The target is a DUF434 domain-containing protein from Thermococci.

Target sequence: MLIDAYRDLKYLLNRGYRKKYALEFVANHYRLTKGERYLLARCAFSDEWIDEVRRKLLRPEELGGRVLGIDGFNVLITLESLLEGRAILCEDGLVRDLKYQGRYRLNEGTERLIGDLARALAGLGVEKAVFFYGSAVPKSGEVKGLTEKALLREGVNSEVRLVKSPDFELKAFETVATADIGIISKVPHVFDLAAYVGRLAGWEAGDLFELLEKT

Starting nanobody, numbered sequentially along the chain: QVQLVESGGSLVQPGGSLRLSCAASGRTGFIFTMGWFRQAPGKEREFVAAISWSDGSTNYADSAKGRFTLSRDNTKNTVYLQMNSLKPDDTAVYYCAAQIGAFDSSDLEDYSYWGQGTQVTVSS

Folding the sequences together gives this model.
Amino acid sequence: MLIDAYRDLKYLLNRGYRKKYALEFVANHYRLTKGERYLLARCAFSDEWIDEVRRKLLRPEELGGRVLGIDGFNVLITLESLLEGRAILCEDGLVRDLKYQGRYRLNEGTERLIGDLARALAGLGVEKAVFFYGSAVPKSGEVKGLTEKALLREGVNSEVRLVKSPDFELKAFETVATADIGIISKVPHVFDLAAYVGRLAGWEAGDLFELLEKT
Amino acid sequence: QVQLVESGGSLVQPGGSLRLSCAASGRTGFIFTMGWFRQAPGKEREFVAAISWSDGSTNYADSAKGRFTLSRDNTKNTVYLQMNSLKPDDTAVYYCAAQIGAFDSSDLEDYSYWGQGTQVTVSS
Repeated sequence: MLIDAYRDLKYLLNRGYRKKYALEFVANHYRLTKGERYLLARCAFSDEWIDEVRRKLLRPEELGGRVLGIDGFNVLITLESLLEGRAILCEDGLVRDLKYQGRYRLNEGTERLIGDLARALAGLGVEKAVFFYGSAVPKSGEVKGLTEKALLREGVNSEVRLVKSPDFELKAFETVATADIGIISKVPHVFDLAAYVGRLAGWEAGDLFELLEKT
Repeated sequence: QVQLVESGGSLVQPGGSLRLSCAASGRTGFIFTMGWFRQAPGKEREFVAAISWSDGSTNYADSAKGRFTLSRDNTKNTVYLQMNSLKPDDTAVYYCAAQIGAFDSSDLEDYSYWGQGTQVTVSS
């Protein structure tokens, strides 16, 4: 059962086993589907990691005067998933999508989502918003332009960059909007921008344990 | 938790048509794909068709192409399998299934939720 797999995985993670190997062992034992493995990979964490993220997460009222580095496509795909009712609140307190190997694709709703992001950033009072979009993503230049336009309209002090590696650039920031574990581990402060924007729009993430208890 | 309930299975003549439904209830927001599988007596469960819940794109097994049409009604959380030109070889229990996440829609091992099945019998 998926809930039993979660419990075994959680036990192993809290004993210091590496997630890659612990998850493989547990998933094979319980014959989890690829979707169920991915759910656990994305959303289940050791208590130590959960405590670390809790200490790094900022509340909206703490963003005033800060420079915010934004993992552009990571935030957009999560916000899109919130709109679709397909995002999940993970154990570490961050909202994530469940799109396996998915990358963001420019679509009819992109401009609206970017507008929602820009309005939320204006309301947060950040000193500066710096967006990083991966240059290899198709039509990333178009997304950059839409983002610049929306930020200008809302009066947000900003910079929008196409870069080879958003991860590399973001690790130099003190405060970052991302759900990417590799980035979160390297920075002192994190803000869940997608979740905040989703809350303002009335879009809420699903609960992990409701999925785990599928029977 | 998600529950899938099939309906519409019946006895039909060769060459006839039948429409199956699968209604999803519960926490359906996490479903990315709905699929139909079938199992004839003494055979392995096999893929028939699948539809993406988000954009409506479809995938059909070769045995279904040109004869079966899968559609959805997101307002009712329901998918429909229209089966035309039915053959005796289509006789099977038809199962509705759903995936968490967007994975290979034809691989039964990638489906987390299953219905109880509905019997389709094609005979003269």

All structures and binding outcomes here are computer predictions, not measurements.

What do E109H and D110Y do in the binder's CDR3?

Prediction: The calculation disfavors them relative to the starting design. Binder E109 only grazes target T33, but D110 lies against target K34 and forms a salt bridge with it. Losing that charge pair is a plausible cost, though the variant has no reliable pose to inspect.

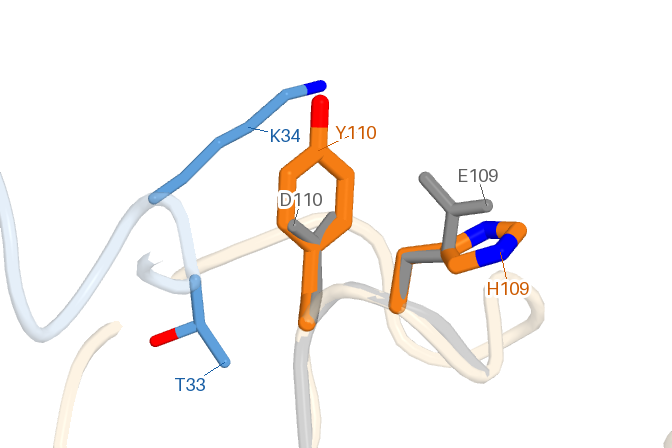
D110Y and E109H laid onto the earlier pose, with old side chains gray, new ones orange, and target T33 and K34 blue. Throughout, dashed lines are the polar contacts of just the one model drawn; the text goes by what most predictions agree on, which may be fewer bonds.

How do R27L and F32L in CDR1 fare with D110V?

Prediction: They are predicted to be damaging. The substitutions remove the charges that pair with target E210 and K34, along with a ring resting on target R86, L98 and K99. The new side chains cannot be placed with confidence.

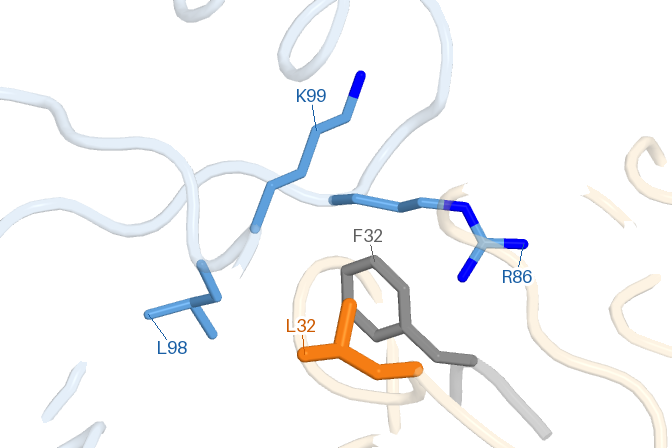
F32L beside target R86, L98 and K99.

What if the starting design takes R27N, F30Y and D110L?

Prediction: This design is disfavored. It gives up the same two salt bridges and adds a hydroxyl to binder F30, which sits in a largely nonpolar patch of target I88, L98, G206 and L211. The pose is uncertain, and no single cause can be separated out.

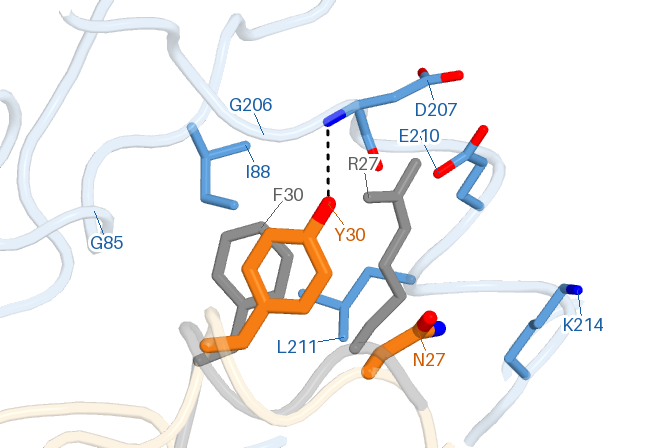
F30Y and R27N near target I88, G206, E210 and L211.

What follows from F103N and Y113D in CDR3?

Prediction: The pair is expected to be damaging, so the start remains the running best. Binder F103 covers target K34, G35 and Y100, while Y113 leans on target K214. Small polar residues probably cannot replace those broad surfaces, although no dependable pose confirms this.

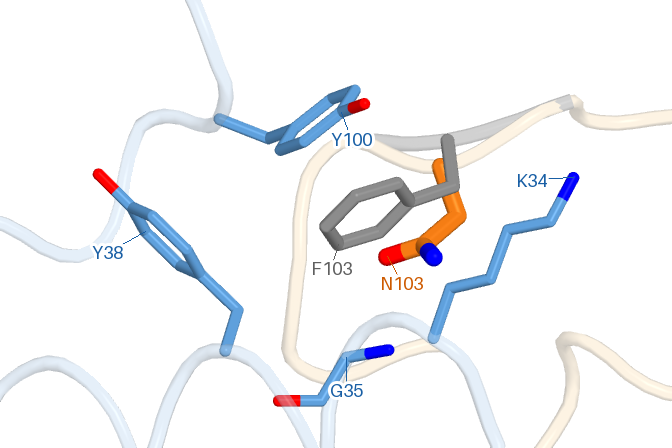
F103N laid onto the earlier pose, with target K34, G35, Y38 and Y100.

How does CDR1 respond to G29F and F32Y?

Prediction: The design is strongly favored and becomes the running best. Binder G29 hardly reaches target G85 and R86, whereas F29 lies against I88, G206 and D207. Binder Y32 keeps the ring contacts with target R86, L98 and K99 and adds hydrogen bonds to the backbone of R86 and L98.

Elsewhere, binder D55 gains a salt bridge with target R105, and binder F30 leaves target I88. Both the added nonpolar surface and the new hydroxyl could contribute.

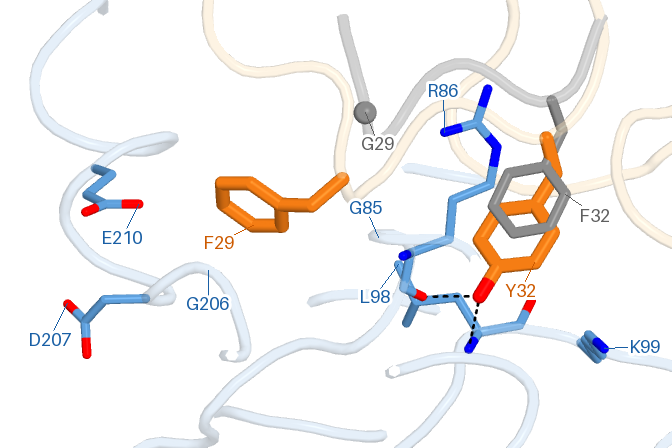
F32Y and G29F among target R86, L98, K99, G206 and D207.

What happens on adding I31Y in CDR1 and W53Q in CDR2?

Prediction: The calculation strongly disfavors them. Binder I31 bonds to target R86 through its backbone, while Y31 instead rests against G85, R86, G206 and L211. Binder Q53 loses the tryptophan's contact with R86, the pose moves, and binder F29 leaves its patch. The new tyrosine may compete with F29 for space.

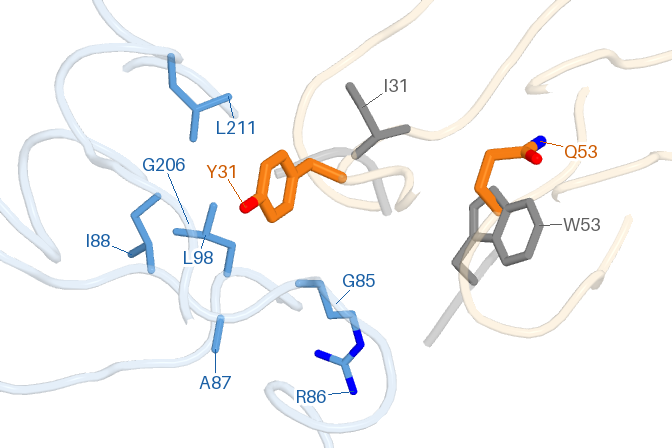
I31Y and W53Q near target G85, R86, G206 and L211.

What about W53L with A102D and E109N in CDR3?

Prediction: These are predicted to be advantageous, and all three join the running best. Binder L53 still touches target R86, and N109, like E109, only brushes target T33. Where binder A102 scarcely meets target Y100, D102 hydrogen-bonds to its backbone and contacts K99. An acid suits a site offering a backbone amide and a nearby lysine, but its effect is not isolated.

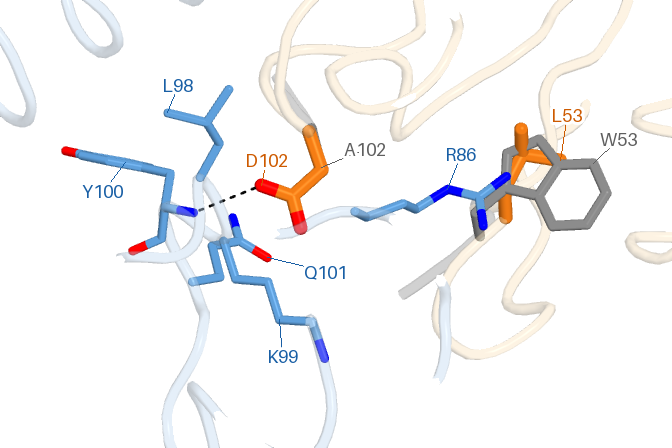
A102D and W53L with target R86, K99, Y100 and Q101.

How do the neighboring substitutions F29Y and F30G fare?

Prediction: They are favored and carried into the running best. Binder Y29 keeps target I88 and G206 and trades D207 for G85 and A205. Binder G30 gives up the ring contact with target L211 but forms a backbone-to-backbone hydrogen bond with R86, perhaps because glycine lets the loop bend closer. Binder Y32 also switches one hydrogen bond from target R86 to S81.

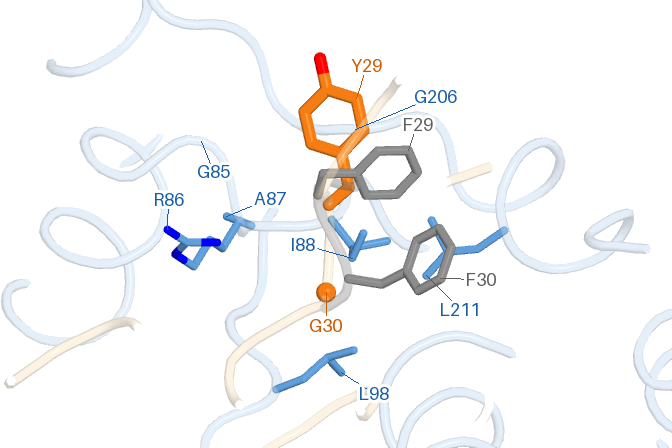
F29Y and F30G beside target G85, R86, I88, G206 and L211.

What do D102I and S112G do to CDR3?

Prediction: They are predicted to be severely damaging. In the running best, binder D102 hydrogen-bonds to the backbone of target Y100 and Q101, and binder S112 to target T33 and E36. Neither replacement can make side-chain hydrogen bonds, which may explain why no trustworthy pose emerges.

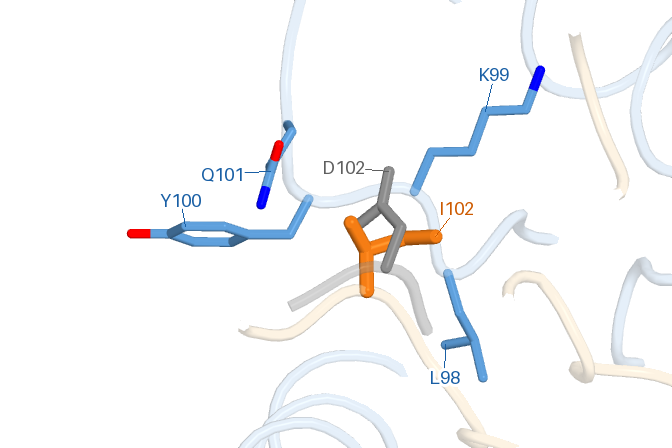
D102I laid onto the earlier pose, near target K99, Y100 and Q101.

What comes of pairing Y32F with F103N?

Prediction: The design is heavily disfavored. Binder F32 retains the ring contacts but lacks the hydroxyl that bonds to target S81 and L98. Binder N103 keeps only target K34, losing G35, Y38 and Y100. Binder D102 also loses contacts, so both loops seem to loosen.

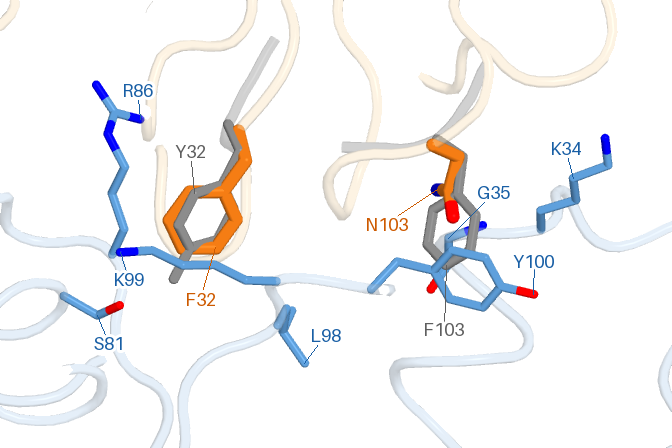
Y32F and F103N with target K34, G35, S81, L98 and Y100.

How do Y29F, S54G and D102G work together?

Prediction: The calculation disfavors them by a wide margin. The pose changes, and neither F29 nor G102 of the binder keeps a steady contact, while position 54 in CDR2 stays peripheral. Since F29 sits well in earlier designs, losing the aspartate's hydrogen bonds is a reasonable suspect, though those designs also have F30.

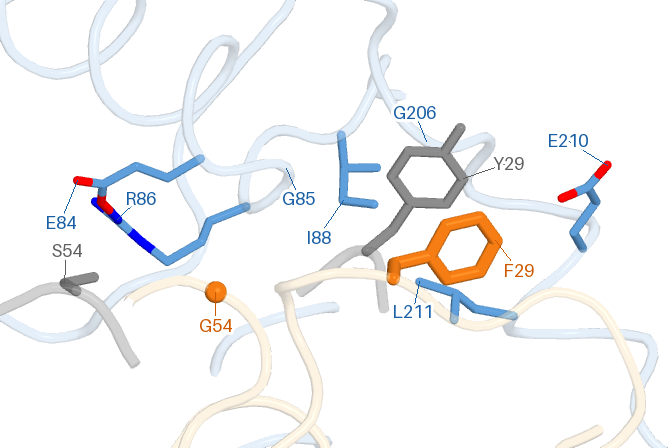
Y29F and S54G near target E84, G85, R86, I88 and G206.

What if CDR1 takes R27L and Y29Q?

Prediction: This is expected to be damaging. Binder R27 now only skims target E210, so it has little contact to lose. Binder Q29, however, keeps only target G206 from the tyrosine's patch. The nanobody repositions, and its G30 and I31 lose their backbone bonds to target R86, suggesting that the ring helps seat the loop.

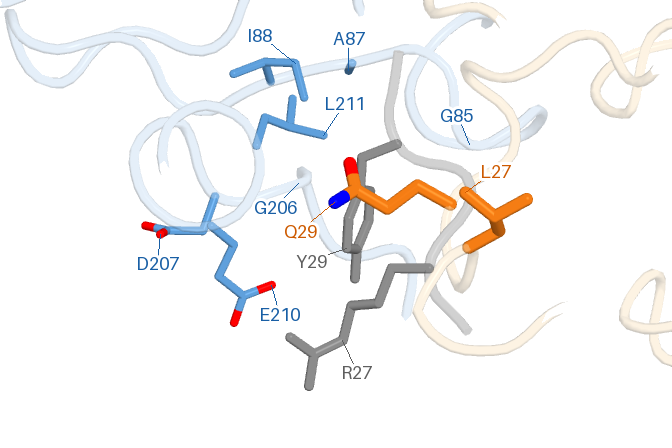
Y29Q and R27L beside target G85, I88, G206 and E210.

What is the effect of Y29L with L53F?

Prediction: The pair is strongly disfavored. In an altered pose, binder L29 leaves the patch around target I88, binder F53 leaves target R86, and the CDR1 backbone bonds to R86 disappear. Both new residues are hydrophobic, so shape probably matters as well as nonpolar character.

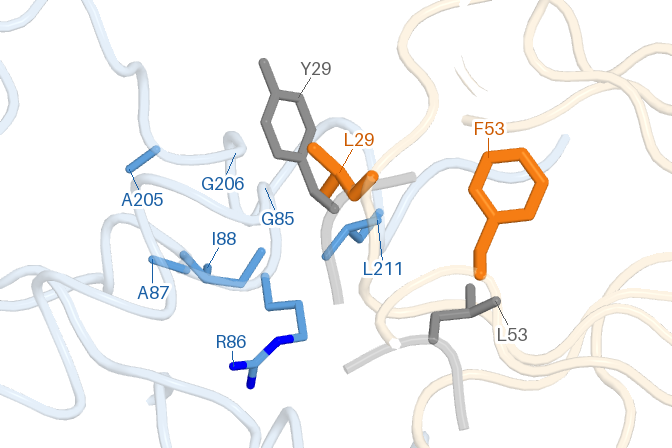
Y29L and L53F among target G85, R86, I88, A205 and G206.

How does the running best respond to Y32N and S54E?

Prediction: The computed effect is highly damaging. Binder N32 hydrogen-bonds to target R86 but loses the tyrosine's contacts with S81, L98 and K99. Binder E54 reaches farther than serine and forms a salt bridge with target K99, yet it also approaches the like-charged target E84. Repulsion and the missing ring may outweigh the new bonds.

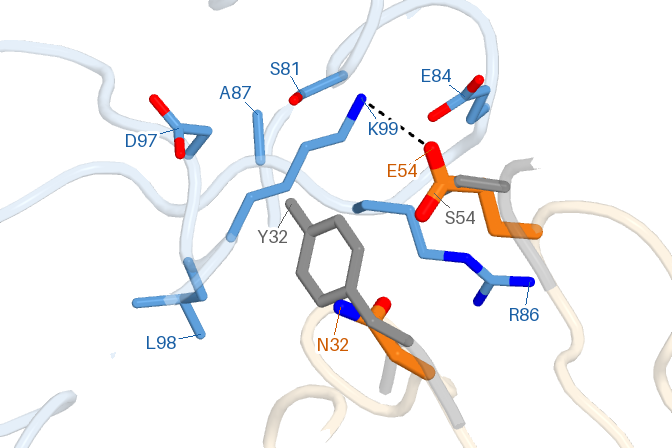
Y32N and S54E with target S81, E84, R86, L98 and K99.

What happens when Y32F comes with S54G?

Prediction: The design is strongly disfavored. Binder F32 still rests on target R86, L98 and K99, without the hydrogen bonds to S81 and L98. Binder S54 has only glancing contacts to lose, which points to the tyrosine hydroxyl, although glycine could also unsettle CDR2.

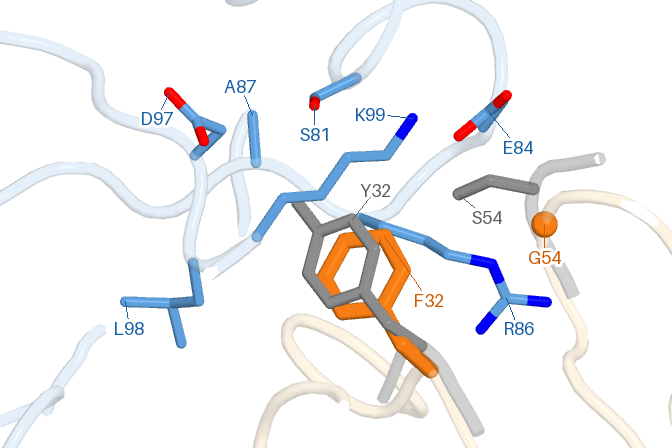
Y32F and S54G near target S81, E84, R86, L98 and K99.

How do Y29H and Y32F fare together?

Prediction: They are predicted to be very damaging. Binder H29 loses target I88 but stays on G85, A205 and G206 and hydrogen-bonds to the backbone of G85 and E204. Binder F32 again lacks the bonds to target S81 and L98. Every design that replaces Y32 is strongly disfavored, which suggests that it matters, though each carries a second substitution.

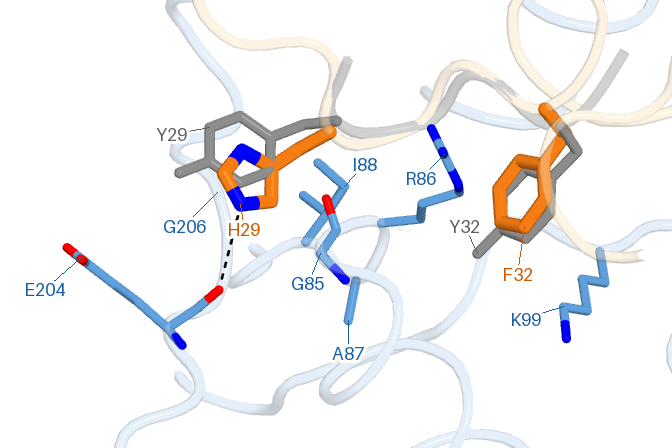
Y29H and Y32F beside target G85, R86, I88, K99 and E204.

The best design overall carries G29Y, F30G, F32Y, W53L, A102D and E109N. The calculation strongly favors it over the start and models its interface with confidence.

Final sequence: QVQLVESGGSLVQPGGSLRLSCAASGRTYGIYTMGWFRQAPGKEREFVAAISLSDGSTNYADSAKGRFTLSRDNTKNTVYLQMNSLKPDDTAVYYCAAQIGDFDSSDLNDYSYWGQGTQVTVSS

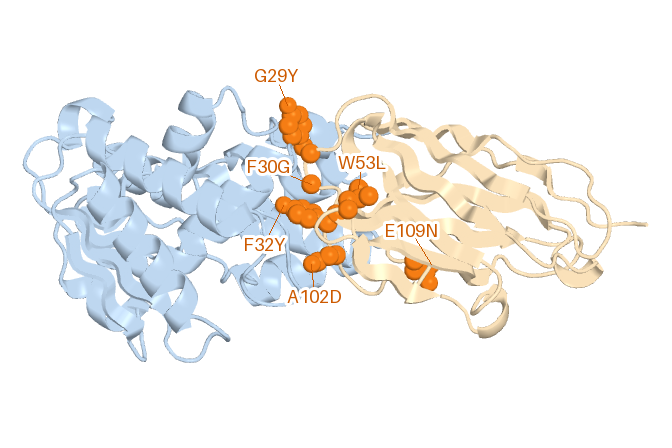
The whole final complex, with the target pale blue, the binder pale orange, and side chains that differ from the start as orange spheres.

Against this target, the predictions favor a binder whose CDR1 combines aromatic packing with hydrogen bonds. Tyrosine at binder position 29 covers target G85, I88, A205 and G206, while the backbone of G30 and I31 engages target R86. Tyrosine at 32 offers a ring to target R86, L98 and K99 and a hydroxyl to S81 and the L98 backbone. In CDR2, leucine at 53 is enough to maintain contact with target R86.

In CDR3, they favor aspartate at 102 for the backbone of target Y100 and Q101, and phenylalanine at 103 across target K34, G35, Y38 and Y100. An acid at 110 pairs with target K34, serine at 112 bonds to target T33 and E36, and tyrosine at 113 rests on target K214.

Because substitutions come in groups, these preferences are inferences. They argue against replacing the binder's contact rings with smaller side chains, removing the polar groups at 32, 102, 110 or 112, enlarging position 31, or placing an acid beside target E84.